# A helical minibinder against a bacterial HD domain-containing protein

The site on this bacterial HD domain-containing protein posed a problem of mixed chemistry. Methionine, leucine, tyrosine and alanine formed a largely nonpolar helical surface, bordered by charged side chains and polar loops. A binder had to cover the greasy middle without leaving the polar groups around it buried and unpaired.

Target sequence: MKQNKPTEQIEQGLIGLTRIKDQELKNDIIACWQRCWNESAWENLKDCPFNPHLSDVSLVEHVNCLTDLVLGAADSLEKHNPELKLDRQYLITGVLLHDVSKLVEIEPSDEGPIFSALNRQMPHATYGAMVAMAQGLSPKIANIILAHTKLTGATPDSPEAVLLHYLDYGMADVLRASRKLPLIMVGGSKFGK

Starting binder, 83 residues: DEDSEDEDEEEQEEAREEFEKFIKEFRKVVKNIEENGGELDPEEQEKLAGKFLEFQKMIQAVINLAMERERKEEEEDEDDEDF

Structure prediction before any mutation:
């Protein structure tokens, strides 16, 4: 029986986990991360980048930054739109899981992180949605994972899924702009690349 | 109603098992690609792409049913509340 990679790196790395109220949901989120991490070539969780083209930004740090961004945006949106109600638990769950499949979509190599064979065979985020459904998470969680990227073609079914999508792309494009890289907003992100 | 809850749990377990089967099939294909230097013959690629399309349709169908069920529950609550 293969030994699991140490779960405490997930628990200590993902700040958003402390905001999940339901223990069963928290355990399911951790299980999704554990599964993808155990399947991955990454010995230490923090070493996986969120994108090989931005390899100095870790996946975990991207997720933590996005957690802060979506909560701040949700606060502002509700403040100025009193009838709007955004489910923080659903939103944070989506943030925590949206990129979990990056652990198996990106792998280390002698020349730095590269896209894996899995990434060439399946649009980003599709594997993460499959893992969430196999873990027994609700279809709404699968939708927010699938719809966070344009690469799946999935339609967001909730205001939370729309918000996560735009803030994820916005964060990525702010970083790309600061480094003079091609922007997602003008065709800079394509399947497999 | 407890009978309704039991059927929901059974449906969820069947869905979990179906997604788990698909993951196992997919991981086997990916492992074979990794062992053969990252190439998959065109026939296997087409079969894999077909399975991804089936998966996306299936998960979207499950999502649509869940969203429709929630909308019906909201309409029933509004009707009762008014009178």
């Amino acid at each position: 029986m293969k030994q699991n990679k140490p779960t405490e790196q997930i628990e200590q790395g993902l700040i958003g986990l402390t905001r999940i109220k339901d223990q069963e949901l928290k355990n399911d989120i951790i299980a999704c991360w554990q599964r993808c991490w155990n399947e991955s070539a990454w010995e230490n969780l923090k070493d996986c980048p969120f994108n090989p083209h931005l390899s100095d930004v870790s996946l975990v740090e991207h997720v933590n930054c996005l957690t802060d961004l979506v909560l701040g945006a949700a606060d502002s949106l509700e403040k100025h739109n009193p009838e709007l109600k955004l489910d923080r638990q659903y939103l944070i769950t989506g943030v925590l899981l949206h990129d979990v499949s990056k652990l198996v979509e990106i792998e280390p190599s002698d020349e730095g992180p590269i896209f894996s064979a899995l990434n060439r065979q399946m649009p980003h985020a599709t594997y993460g949605a499959m893992v969430a459904m196999a873990q027994g998470l609700s279809p709404k969680i699968a939708n927010i994972i699938l719809a966070h990227t344009k690469l799946t073609g999935a339609t967001p079914d909730s205001p939370e899924a729309v918000l996560l999508h735009y803030l994820d792309y916005g964060m990525a494009d702010v970083l790309r702009a600061s480094r003079k890289l091609p922007l997602i907003m003008v065709g800079g992100s394509k399947f497999g690349k | 109603d407890e009978d309704s809850e039991d059927e929901d749990e059974e449906e969820q377990e069947e869905a979990r098992e179906e997604f788990e089967k698909f993951i196992k099939e997919f991981r086997k294909v990916v492992k074979n690609i990794e062992e053969n230097g990252g190439e998959l013959d065109p026939e296997e690629q087409e079969k894999l792409a077909g399975k991804f399309l089936e998966f996306q349709k299936m998960i979207q169908a499950v999502i649509n049913l869940a969203m429709e069920r929630e909308r019906k529950e909201e309409e029933e609550d509004e009707d009762d509340e008014d009178f």

All structures were computed, and each change in binding described here was a model's assessment of the predicted interface, not a measurement.

The starting binder laid two helices across the site. From helix 1, F19, F22, I23 and F26 covered a patch that included target M122, Y127, M130 and M133, while E20 formed a salt bridge with target R35. From helix 2, F52, F55, I59 and I63 extended the nonpolar face from target M122 to P139. Each variant was made from the best design so far, called the parent, and compared with it.

## The central patch and its borders

E13Q/I59V had a large positive predicted effect and became the parent. In helix 2, I59 had rested against target L146, whereas the smaller V59 met target M130. Position 13 in helix 1 had no lasting target contact as either residue. Elsewhere, binder R16, F55 and Q56 gained contacts with target A134, M122 and P123, respectively, and binder E34 no longer sat near the like charge of target E107. Binder F22 and L48 lost packing contacts. A shorter side chain may have let the helices settle differently, although removing the charge at position 13 could also have contributed.

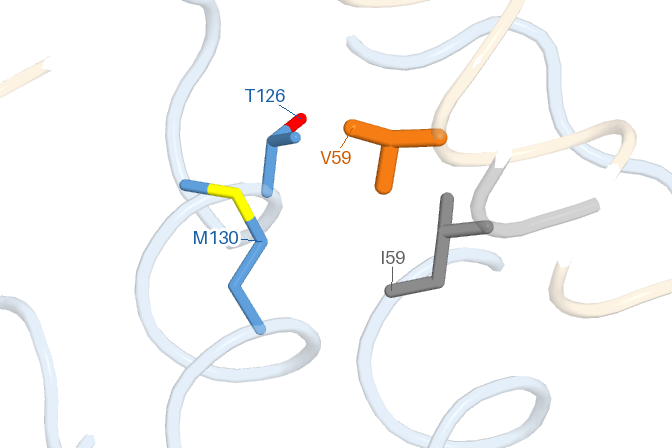
I59V beside target T126 and M130, with the old binder laid onto the new pose, the old side chain in gray, the new one in orange and target residues in blue. The close-ups each come from a single predicted structure, whose polar contacts are dashed; the description keeps to bonds found in a majority of the models.

For E20Q/Q45R, the predicted effect was strongly negative. In the parent, E20 paired with target R35, and Q45 in helix 2 only grazed target Q121. The variant could not be placed reliably on the target. Glutamine cannot preserve a salt bridge, which offered one explanation, but the added arginine was not tested separately.

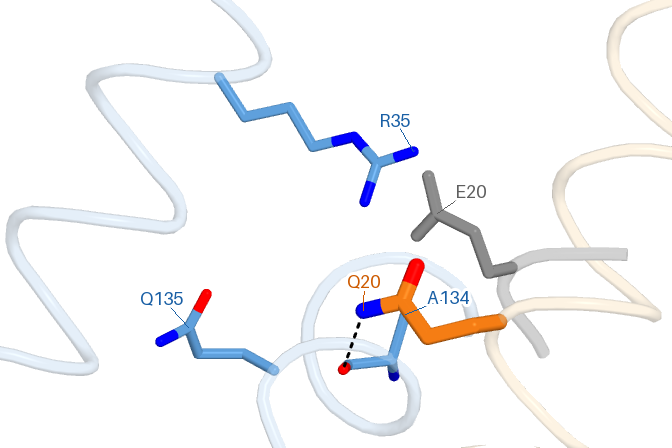
E20Q with target R35, A134 and Q135.

V59W/A66W also produced a large negative predicted effect. These small helix 2 residues had fitted against target M130 and P139, respectively, and with tryptophans in their place no dependable binding arrangement emerged. One or both indole rings probably needed more room than the interface offered.

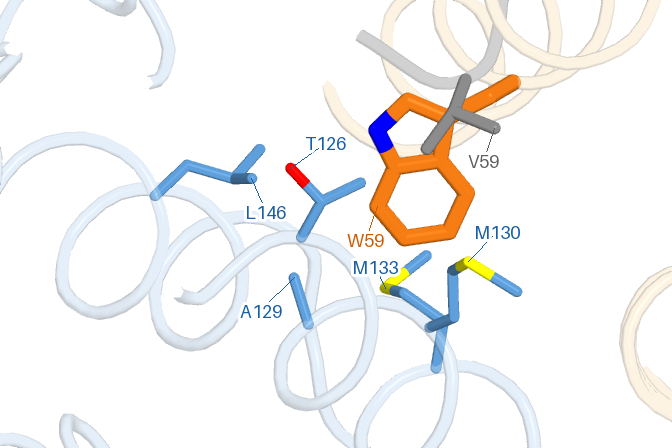
V59W among target T126, A129, M130, M133 and L146.

The predicted effect of R16K/E70D was negative by a wide margin. In helix 1, K16 retained the arginine's contacts with target A134, Q135 and G136. In helix 2, E70 had hydrogen-bonded to target S138 and lain against P139, but D70 had no stable partner. The binder shifted, and its F19 and F55 lost contact with target M130 and M122, respectively, while other contacts formed. Aspartate keeps the charge but is one methylene shorter, so lost reach was a plausible contributor.

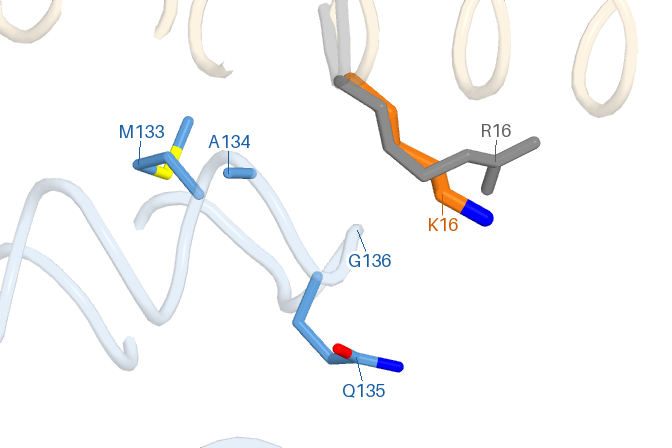
R16K near target M133, A134, Q135 and G136.

R27Q/F55H was strongly negative in the prediction. Binder R27 had lain along target L118 and Y127, and binder F55 had covered target M122 and M130. The variant's position was too uncertain to assign new contacts. A polar imidazole is likely a poorer partner for methionines than a phenyl ring, though shortening residue 27 may have cost packing too.

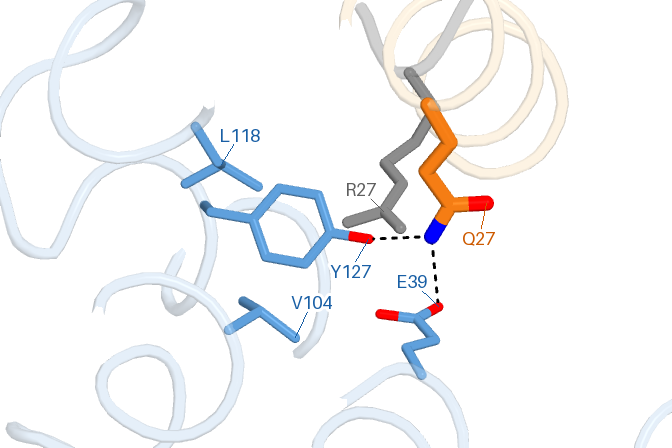
R27Q with target E39, V104, L118 and Y127.

## The outer reaches of both helices

Q45Y/E70S carried a large negative predicted effect. Binder Q45 had been at the fringe near target Q121, while E70 had engaged target S138 and P139. No well-defined complex was obtained. Serine, like aspartate, may have been too short to reach S138, but the tyrosine could also have been responsible.

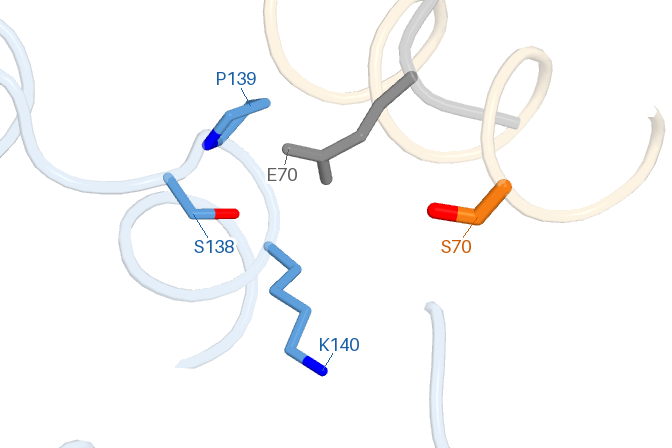
E70S near target S138, P139 and K140, with the variant laid onto the parent's pose.

With Q45F/I63V, the predicted effect was again strongly negative. The edits put an aromatic ring at the fringe near target Q121 and removed a methyl group from a side chain nestled against target M133 and A142. The variant had no trustworthy placement, so contacts could not show which edit mattered.

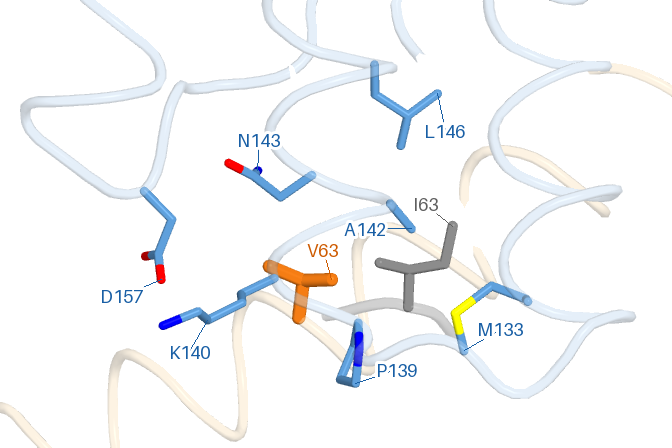
I63V near target M133, P139, A142 and L146, with the variant laid onto the parent's pose.

V30F/I33Y, both in helix 1, had a negative predicted effect. F30 touched target A117 and L118 just as valine had, while Y33 gave up the isoleucine's contact with target Q121. Binder F26 also lost Q121, and binder R27 exchanged its packing against target Y127 for a hydrogen bond. The rings found no new partners and seemed instead to disturb their neighbours.

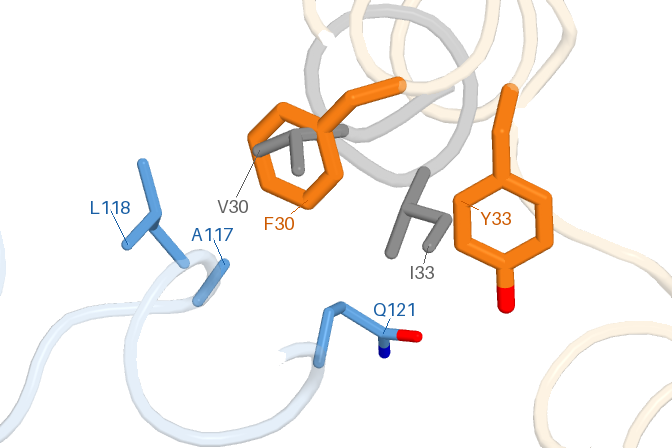
V30F and I33Y beside target A117, L118 and Q121.

A large negative predicted effect followed I23M/R71N. Binder I23 had sat among target R35, Y127, M130 and V131, and R71, far along helix 2, had formed a salt bridge with target D157. The model did not settle on a credible complex. Exchanging a branched core residue for a flexible one, or losing the charge pair, could each have accounted for this.

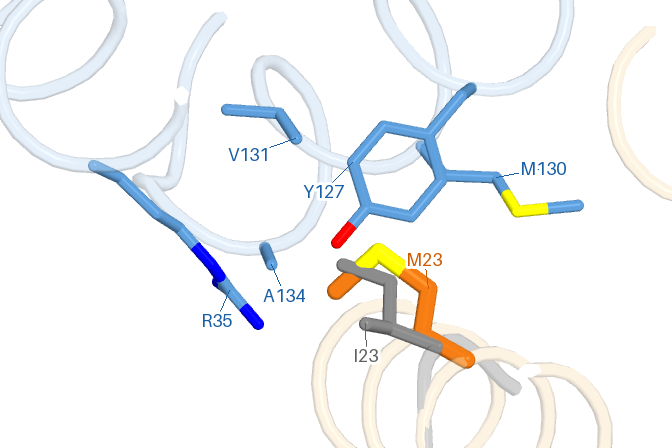
I23M among target R35, Y127, M130, V131 and A134.

## Around target R35 and the G136 loop

R16L/E70N gave a strongly negative predicted effect. In the parent, R16 lay over target A134, Q135 and G136, and E70 reached nearby target S138 and P139. The variant's binding geometry was unresolved. Both replacements were shorter and uncharged, suggesting that this border suited long polar side chains, though neither edit was isolated.

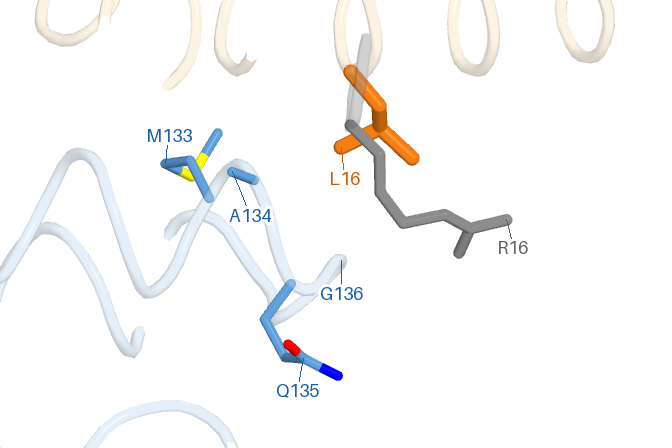
R16L beside target M133, A134, Q135 and G136.

For R16W/E20Y, the predicted effect was likewise large and negative. Aromatic rings replaced both the arginine beside target G136 and the glutamate paired with target R35, and no reliable placement resulted. Added bulk and the missing charge pair were both reasonable suspects.

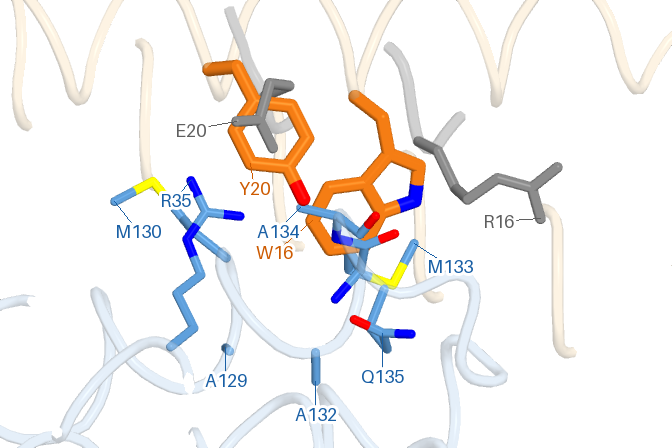
R16W and E20Y near target R35, M130, M133, A134 and Q135, with the variant laid onto the parent's pose.

R16K/I63V came out negative in the prediction. K16 kept target Q135 and G136 but lost A134, and V63 met target P139 and N143 in place of M133 and A142. Binder Q60 lost its hydrogen bond to the backbone of target T152, and binder E70 came away from target P139. Even these conservative edits appeared to loosen the fit along helix 2.

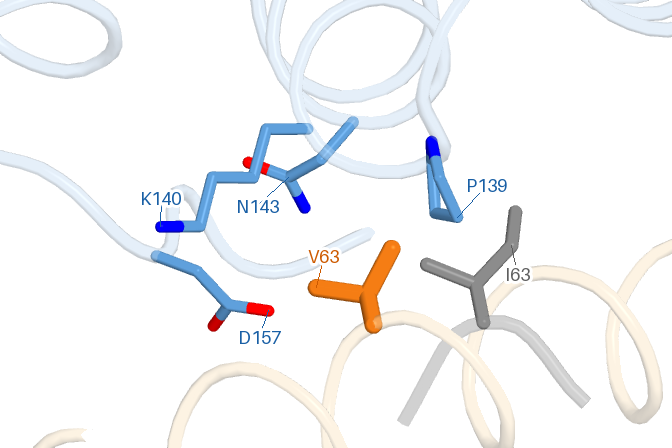
I63V near target P139, K140, N143 and D157, with the old binder laid onto the new pose.

The predicted effect of E20M/F22M was strongly negative. M20 lay against target R35 and A134 but could not form the salt bridge, while residue 22 only brushed target M130 before and after. Binder R16 lost target A134 and Q135, and binder E34 again approached the like charge of target E107. Together with the earlier variants at position 20, this suggested that a neutral side chain was a poor substitute for a carboxylate facing R35.

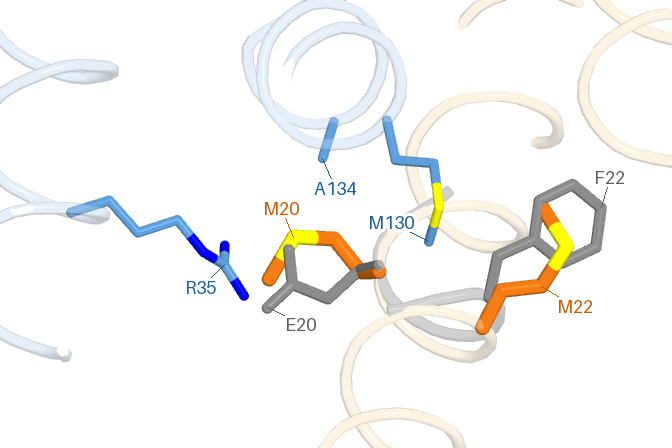
E20M and F22M with target R35, M130 and A134.

## The threonine pair and the flanking nonpolar patches

Q12K/Q56H had a positive predicted effect, and both edits were carried into the new parent. In helix 2, Q56 had rested on target P123. H56 kept that contact, added packing against target T126 and T152, and hydrogen-bonded to T126 and the backbone of T152. Binder Q60 and I63 gained target A154 and L146, respectively. In helix 1, K12 only skimmed target E24 and G136, where Q12 had made no consistent contact. The contacts pointed to histidine, whose ring can both pack and hydrogen-bond, as the likelier contributor, but a role for the lysine was not excluded.

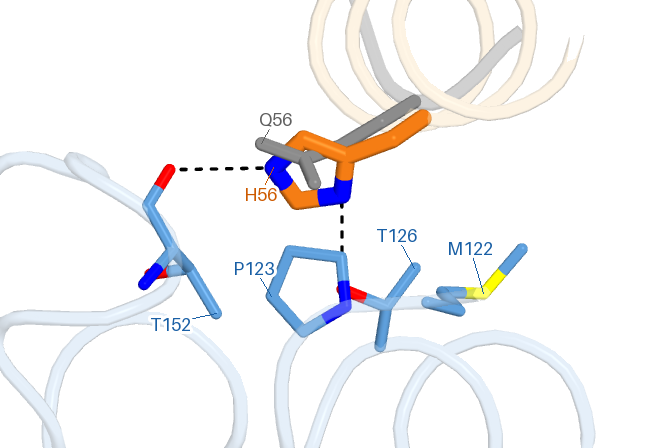
Q56H among target M122, P123, T126 and T152.

Against this parent, R27K/I63V had a negative predicted effect. K27 kept target Y127, lost L118 and formed a salt bridge with target E39, but it also came close to the positive charge of target R35. V63 held target A142 and L146 while losing M133. Binder F26 and V30 lost target Q121 and L118, respectively. The new charge pair apparently did not make up for the repulsion and thinner packing.

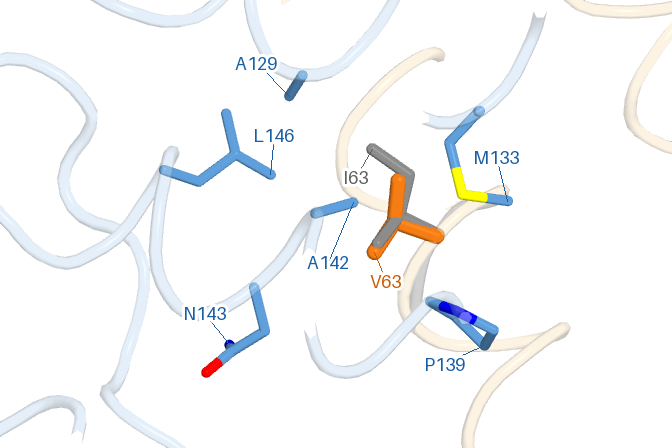
I63V with target M133, A142, L146 and their neighbours.

V30L/I63V produced a large negative predicted effect. L30 retained target A117 and L118 and reached Q121, which binder F26 no longer touched. V63 again lacked the contact with target M133. Leucine may have crowded F26, but these modest changes did not explain the size of the effect.

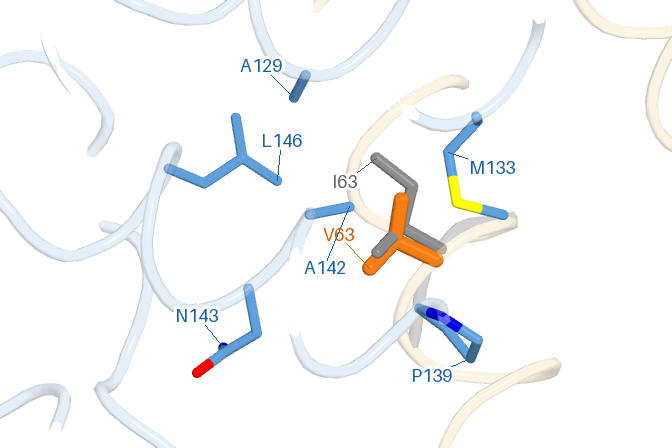
I63V among target A129, M133, P139, A142, N143 and L146.

## The whole interface

The best design carried Q12K/E13Q/Q56H/I59V. Its interface was modelled with confidence, and the combined predicted effect relative to the start was large and positive.

Final binder: DEDSEDEDEEEKQEAREEFEKFIKEFRKVVKNIEENGGELDPEEQEKLAGKFLEFHKMVQAVINLAMERERKEEEEDEDDEDF

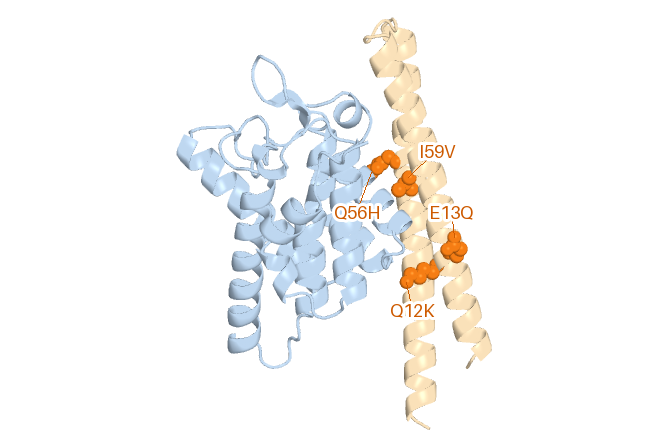
The final complex, with the target in pale blue, the binder in pale orange and side chains that differ from the start as orange spheres.

The predictions favored a closely fitted nonpolar core. Binder F19, I23, F26, F55 and V59 converged on target M130, with I23 and F26 also covering target Y127. The preferred designs had compact side chains at binder V30, V59 and A66, and isoleucine at position 63 against target M133, A142 and L146. Every variant containing I63V fell behind its parent.

Around that core, the predictions favored polar side chains matched to their partners in charge and reach: binder E20 with target R35, R71 with target D157, E70 with target S138, and R16 along target A134 to G136. Binder H56 supplied a hydrogen-bonding ring at target T126 and T152, supported by binder Q60.

Because the edits came in pairs, these preferences for single positions remained inferences. The changes the predictions argued against were large aromatic rings in place of small or peripheral residues, polarity against the central methionines, trimming position 63, and shortening or neutralizing the charged residues that met the target's rim.